# Minibinder design against a putative Se/S carrier protein-like target

The target was a putative Se/S carrier protein-like domain-containing protein from Bacillota, possibly a single domain of it.

Target sequence: MTTCAVFRSRSQALSFASRLSASGVRVSVVPAPKEAGIGCGLCVKFSSRDYSKARTILSMYGYDSFRGFFG

Starting minibinder: SLRARFGRGVPSIIPEMRELYERMPPELRAKVREKLARRGPPGASDDERFDRVLEEYGEDIRIAFKIVARQHPDASEEEMRRRMAEQILTLLN

This is the structural model for those sequences.
């Protein structure tokens, strides 16, 4: 099962992906799915088992373009 | 190699990214070229448009490379070019 963290900002998506990857989580950066309803944006995909690490990183850094988790 | 070249800072990767553009799989290069056509002044060459994108997106491309390289330590140079071309397309979306 995968979770998709959706961002409107390219730089923020990559920063989040980099930090999550550095913590040992395997990630993919892909276009945001159209079902997310944001038009143009990026999605950082990771295993749902790593959701708490993803939440921790989001709480530690200011990602004002984060739009939510999808999937 | 891409790994050695992408380990440097953003200004140092611009020539290597031009080489990546020229040596990426042709089908991916065509897609990148389509994205580039929407950028830059009228009459600019593909090289000029790509250089402009690298100046604007260079740090993001370098971050993407670090992620891909970490996750695929045994990928060939050819596979790394394909993966980086796909990441560039994602970033130009």
């Amino acid at each position: 099962m995968t979770t998709c963290a959706v961002f409107r900002s390219r730089s923020q998506a990559l920063s989040f992906a980099s930090r999550l990857s550095a913590s040992g989580v395997r990630v993919s950066v892909v276009p945001a799915p159209k079902e997310a309803g944001i038009g143009c944006g990026l999605c950082v995909k990771f295993s749902s088992r790593d959701y708490s690490k993803a939440r921790t990183i989001l709480s530690m850094y200011g990602y004002d373009s984060f739009r939510g988790f999808f999937g | 190699s891409l790994r050695a070249r992408f380990g440097r800072g953003v200004p140092s990767i611009i020539p290597e990214m031009r080489e990546l553009y020229e040596r990426m799989p042709p089908e991916l290069r065509a897609k990148v070229r389509e994205k580039l056509a929407r950028r830059g002044p009228p009459g600019a060459s593909d090289d000029e448009r790509f250089d402009r994108v690298l100046e604007e997106y260079g740090e993001d491309i370098r971050i993407a490379f670090k992620i891909v390289a970490r996750q695929h330590p045994d990928a060939s140079e050819e596979e790394m070019r394909r993966r980086m071309a796909e990441q560039i397309l994602t970033l130009l979306n």

All structures and outcomes below were computed by a prediction model, not measured in an assay.

## Round 1: D60L

The D60L variant was expected to bind the target more weakly than its parent, the starting design. On binder helix 4, D60 had formed a salt bridge with target R10, hydrogen-bonded to S11 and rested against L14. Leucine still touched target R10 and S11 but could make neither polar interaction, which probably explained the loss. Binder Y57 also let go of target R10, and binder L91 of target L14. The parent was kept.

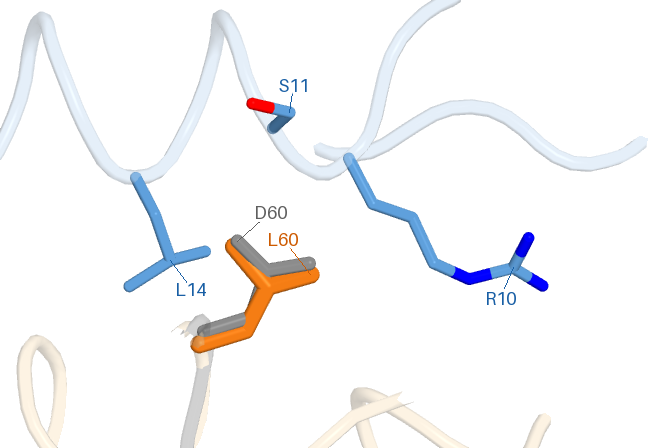
D60L beside target R10, S11 and L14, with the old side chain in gray, the new one in orange and target residues in blue. Each close-up shows one of several predicted models, with close polar atoms joined by dashes; the text counts only contacts that most of the models share.

## Round 2: R8F/P25S/Y57W/E77D

Relative to the parent, R8F/P25S/Y57W/E77D made the predicted interaction neither stronger nor weaker. Binder positions 8 (helix 1), 25 (a loop) and 77 (helix 5) had no consistent contact with the target before or after. On helix 4, W57 lay against target R10 as the tyrosine had, but without its hydrogen bond, while binder D60 shifted some packing from target R10 to S11. None of these replacements was carried forward.

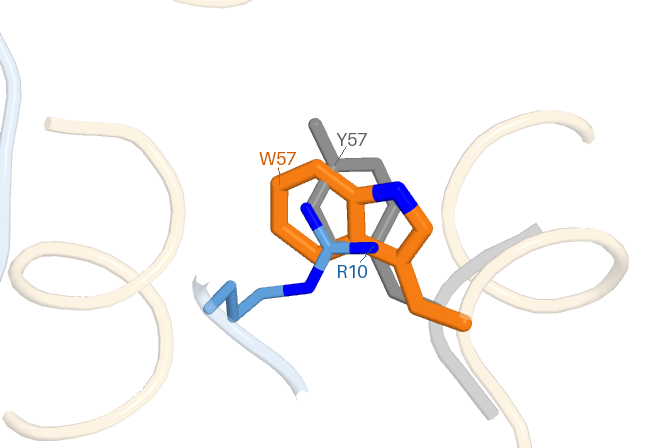
Y57W next to target R10.

## Round 3: H72N

In predicted binding, the H72N variant was improved. H72, in a binder loop, had only grazed target R26, whereas asparagine hydrogen-bonded to it. An amide oxygen is a good acceptor for arginine, and this bond was the likeliest source of the gain.

Other contacts moved too. Target S21 took a hydrogen bond from binder Q71 in place of R70 and lost touch with binder I67. Binder Y57 lost its hydrogen bond to target R10, and binder R83 came near the like-charged target R26. The variant became the parent.

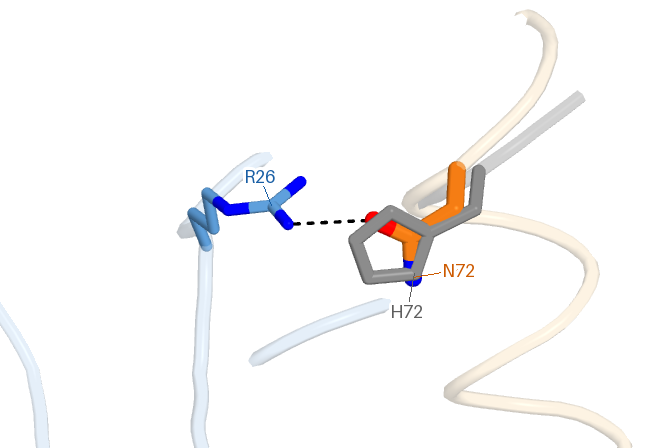
H72N next to target R26.

## Round 4: I63L

The I63L variant was expected to bind about as tightly as the parent. On binder helix 4, leucine preserved the isoleucine's hydrophobic contact with target L14 and also reached S18. Binder R70 settled against target S21 and A22, while binder L91 lost contact with target L14. These gains and losses may have offset one another, and the parent kept I63.

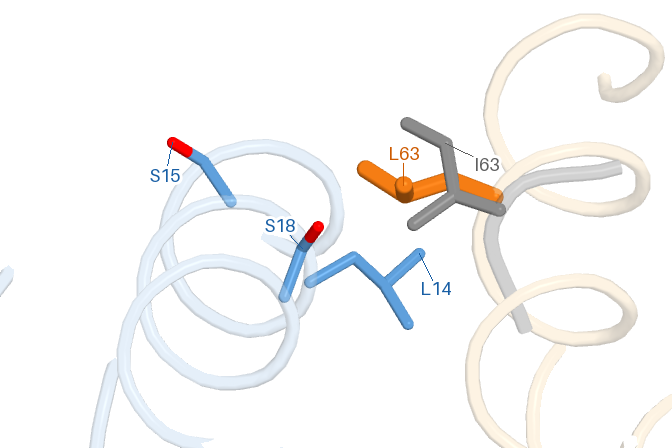
I63L with target L14, S15 and S18.

## Round 5: T90E

T90E made the modelled interaction far weaker than the parent's. On binder helix 5, T90 had sat against target V29, V30 and P31, a nonpolar stretch of strand. Glutamate kept only the V30 and P31 contacts, and its binder neighbour L91 came away from target R10 and L14. A long, charged side chain probably suited this patch poorly, since it would shed water without gaining a countercharge. The replacement was discarded.

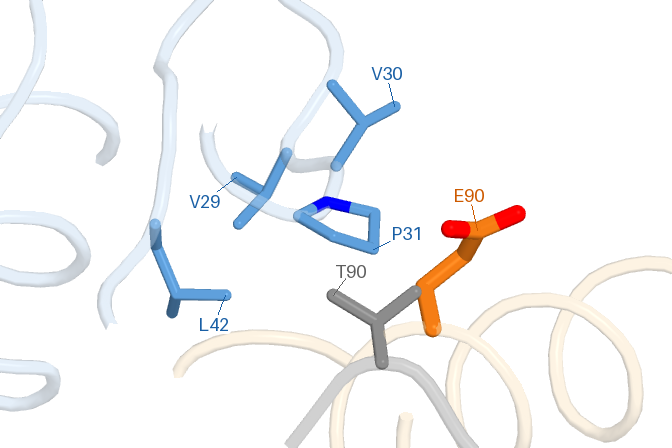
T90E with target V29, V30, P31 and L42.

## Round 6: I67A

Predicted binding was severely impaired by I67A. In the parent, I67 on binder helix 4 had rested on A17 and S18 of the target helix. The variant could not be placed on the target with confidence, so its contacts were unknown. Small target residues let a hydrophobic side chain approach closely, and alanine was presumably too short to fill that space. I67 stayed.

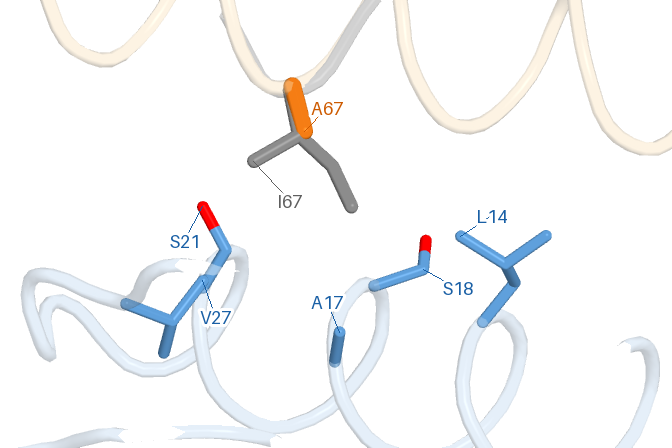
I67A laid onto the parent's pose, with target L14, A17, S18, S21 and V27.

## Round 7: D60W

Compared with the parent, the D60W variant was expected to bind far more weakly. Binder D60 had touched target R10 and L14 and paired its charge with R10; with tryptophan, no reliable binding arrangement emerged. The replacement removed the negative charge and added a large ring, and either could have been responsible. It was not retained.

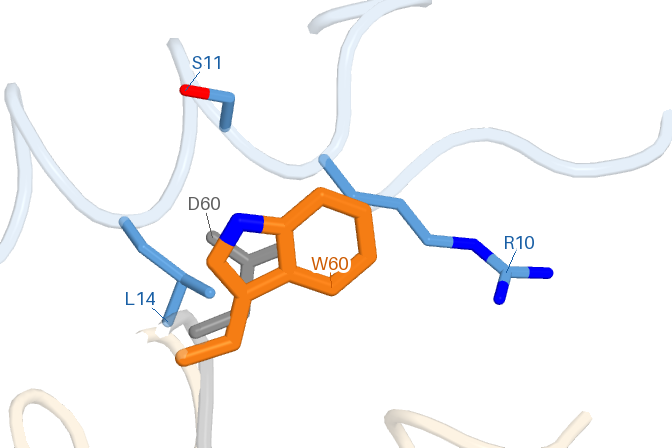
D60W with target R10, S11 and L14.

## Round 8: I67W

Relative to the parent, I67W greatly weakened the computed interaction. The modelled complex was too uncertain to show what replaced the isoleucine's packing against target A17 and S18. Since alanine had also fared badly, binder position 67 appeared to need a close fit, with tryptophan probably too bulky to sit between the helices. The parent was unchanged.

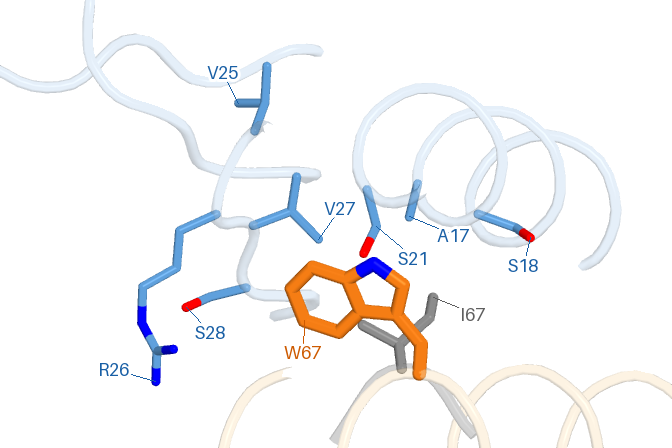
I67W laid onto the parent's pose, with target A17, S18, S21, V25, R26, V27 and S28.

## Round 9: D60T

The D60T variant was strongly impaired in predicted binding. Threonine kept the contact with target L14 but lost both the packing and the salt bridge with R10. Binder L91 also separated from target R10 and L14. Leucine, tryptophan and threonine differ widely in size and polarity but are all uncharged, which suggested that the aspartate's charge mattered. D60 was kept.

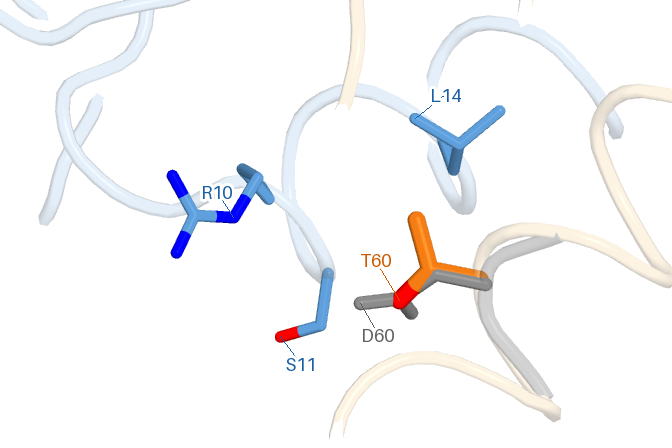
D60T with target R10, S11 and L14.

## Round 10: N93Q

The N93Q variant was expected to bind the target more tightly than the parent. N93, in the loop at the binder's C-terminus, had scarcely reached target P31. Glutamine rested against that proline and hydrogen-bonded to the backbone of G41 in a target loop. Its extra methylene apparently gave the same amide group enough reach to find a partner. This variant became the parent.

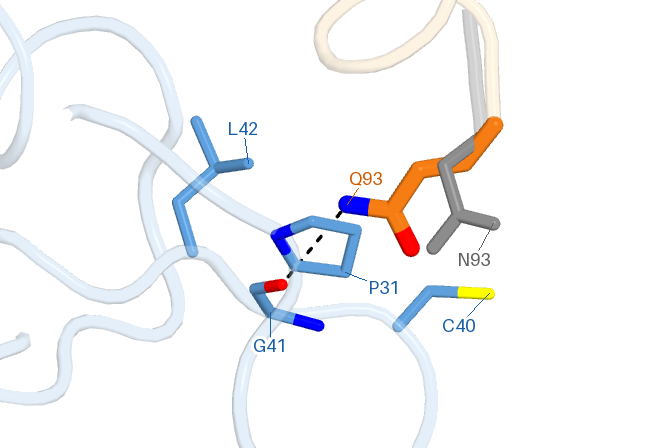
N93Q with target P31, C40, G41 and L42.

## Round 11: I63L

On the parent now carrying Q93, I63L made the predicted interaction neither stronger nor weaker. As in round 4, leucine held the contact with target L14 and added one with S18. Either aliphatic side chain seemed adequate to cover target L14, and the added contact brought no evident benefit. I63 was again retained.

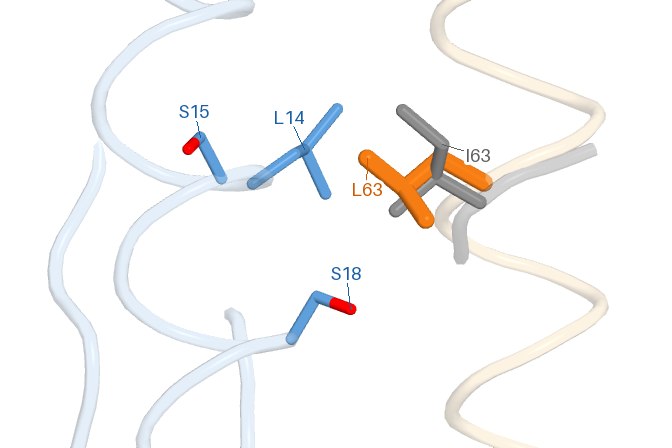
I63L beside target L14, S15 and S18.

## Round 12: L91F

Modelled binding was greatly impaired by L91F. In this parent, L91 on binder helix 5 had only brushed target R10, L14 and L42, whereas phenylalanine made fuller contact with R10 and L14. The contacts therefore did not explain the loss, although a rigid ring may have fitted less easily than leucine. The replacement was dropped.

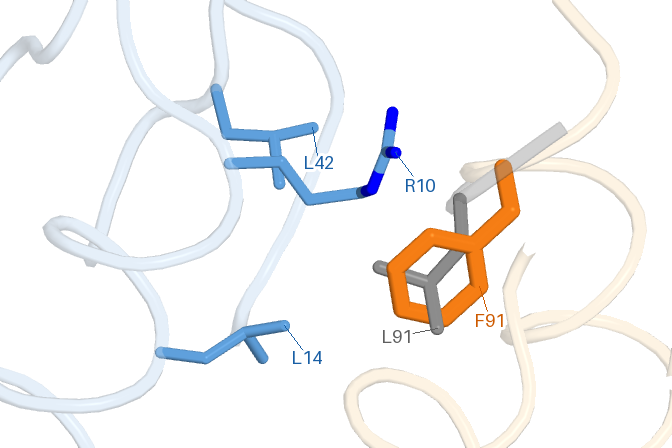
L91F with target R10, L14 and L42.

## Round 13: R70V

The R70V variant was expected to hold the target about as tightly as the parent did. R70 on binder helix 4 had leaned on target A22, while the shorter valine only skimmed S21. Binder Q71 gained a hydrogen bond to the backbone of target V25. The arginine seemed to contribute little, or the new bond made up for it. The parent kept R70.

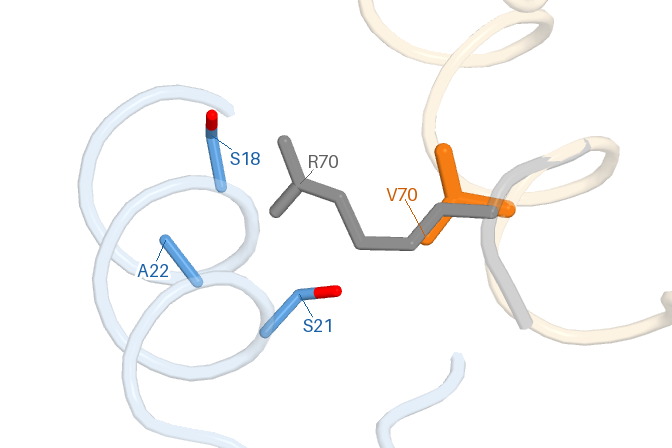
R70V with target S18, S21 and A22.

## Round 14: V10I/Y57W/I88F/T90V

Relative to the parent, V10I/Y57W/I88F/T90V made the predicted interaction stronger. Binder positions 10 (a loop) and 88 (helix 5) made no lasting target contact in either form. W57 took over the tyrosine's packing against target R10. Binder V90 lay on target V30 and P31 without the threonine's V29 contact, and binder D60 gained packing against target S11.

Valine has threonine's shape with a methyl in place of the hydroxyl, which may have suited the nonpolar strand. The replacements without target contacts could also have adjusted the binder's own packing. None was tested alone, so none could take the credit. All four passed into the new parent.

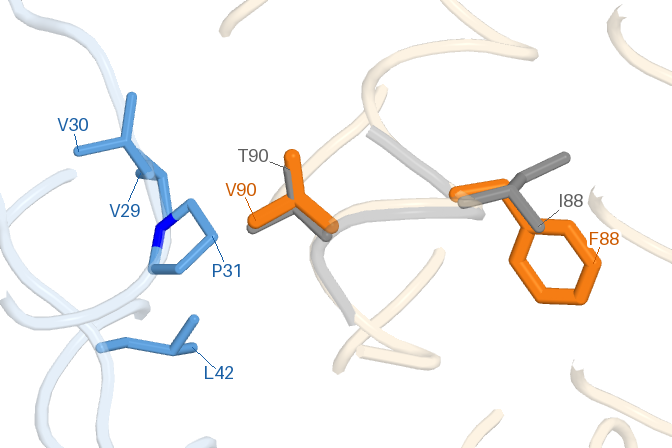
T90V and I88F with target V29, V30, P31 and L42.

## Round 15: V90S

In computed binding, the V90S variant was severely impaired. Where valine had packed against target V30 and P31, serine made only glancing contact with V29, V30, P31 and L42. Binder Q93 gained contact with target P31 but lost its hydrogen bond to the G41 backbone. Together with T90E, this suggested that the site favored a compact, branched side chain with some nonpolar surface. V90 stayed.

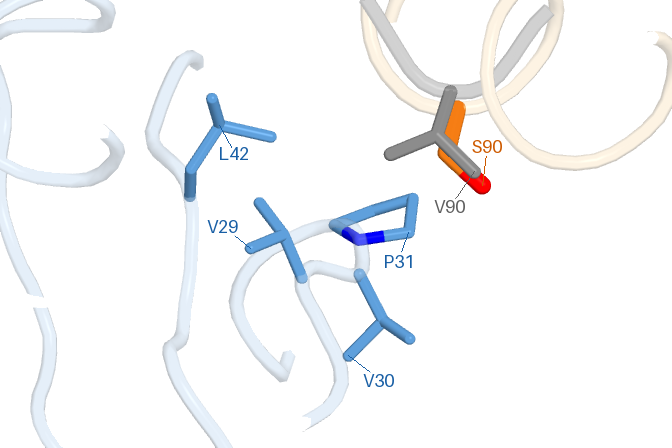
V90S with target V29, V30, P31 and L42.

## Round 16: D60N/I67Q/L91I/Q93G

The D60N/I67Q/L91I/Q93G variant was expected to bind far more weakly than the parent. Its position on the target was too uncertain to assign contacts. The replacements removed the charge facing target R10, put a polar group where isoleucine had met target A17 and S18, altered the branching beside target L14, and deleted the side chain near target C40 and G41. Earlier rounds made binder positions 60 and 67 plausible culprits, but the effects could not be separated. The set was discarded.

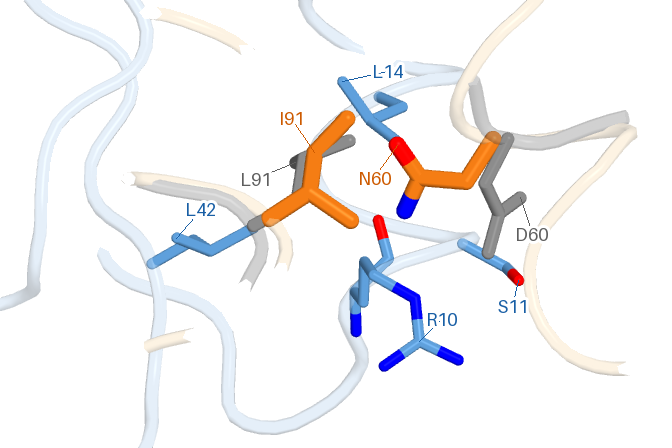
D60N and L91I laid onto the parent's pose, with target R10, S11, L14 and L42.

## Round 17: L91Q

L91Q made the modelled interaction weaker than the parent's. Leucine had packed against target R10 and L14. Glutamine instead formed hydrogen bonds with target R10, including a backbone bond, and binder Q71 gained one to the backbone of target V25. These bonds apparently did not repay the lost nonpolar packing, perhaps because they competed with water. The parent was kept.

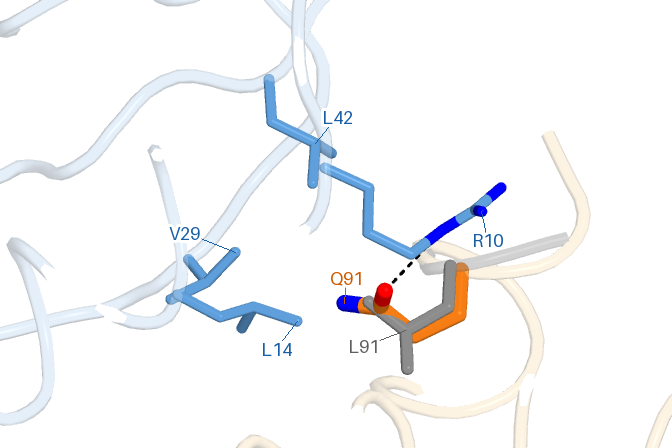
L91Q with target R10, L14, V29 and L42.

## Final design

The best design was the parent established in round 14, which differed from the start by V10I/Y57W/H72N/I88F/T90V/N93Q. It was predicted to bind far better than the starting design, and its interface was modelled with confidence.

Final sequence: SLRARFGRGIPSIIPEMRELYERMPPELRAKVREKLARRGPPGASDDERFDRVLEEWGEDIRIAFKIVARQNPDASEEEMRRRMAEQFLVLLQ

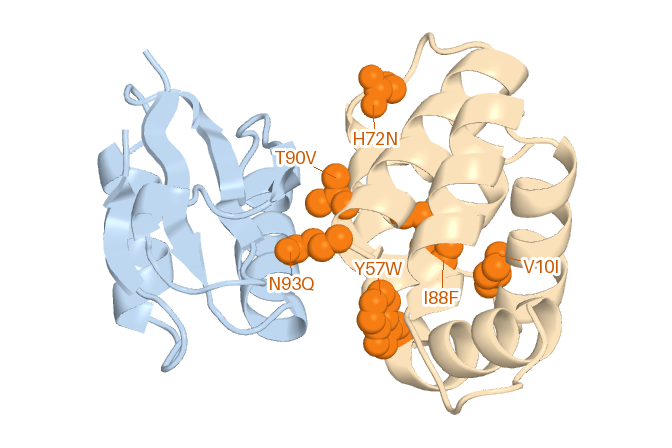
The final complex, with the target in pale blue, the binder in pale orange and side chains that differ from the start as orange spheres.

## What this target wants from a binder

Along the target helix, the predictions favored aspartate at binder position 60, paired with target R10 and hydrogen-bonded to S11. Around it they favored medium-sized aliphatic residues: binder I67 against target A17 and S18, and binder L91 against target R10 and L14. Binder position 63 accepted isoleucine or leucine over target L14, and position 57 reached target R10 with either tyrosine or tryptophan. Binder position 70 tolerated valine in place of arginine.

On the target strand, V30 and P31 were best matched by a compact, branched valine or threonine at binder position 90. Amides supplied the nearby hydrogen bonds. Binder Q71 and Q87, never themselves replaced, engaged the backbone of target V27 and V29. The single replacements that improved predicted binding each added a hydrogen bond, from binder N72 to target R26 and from binder Q93 to the backbone of target G41.

The predictions argued against removing the charge at binder position 60, making 67 much smaller or larger, putting glutamate or serine at 90, and putting phenylalanine or glutamine at 91. At these positions, suitable size and chemistry appeared to matter more than additional contacts.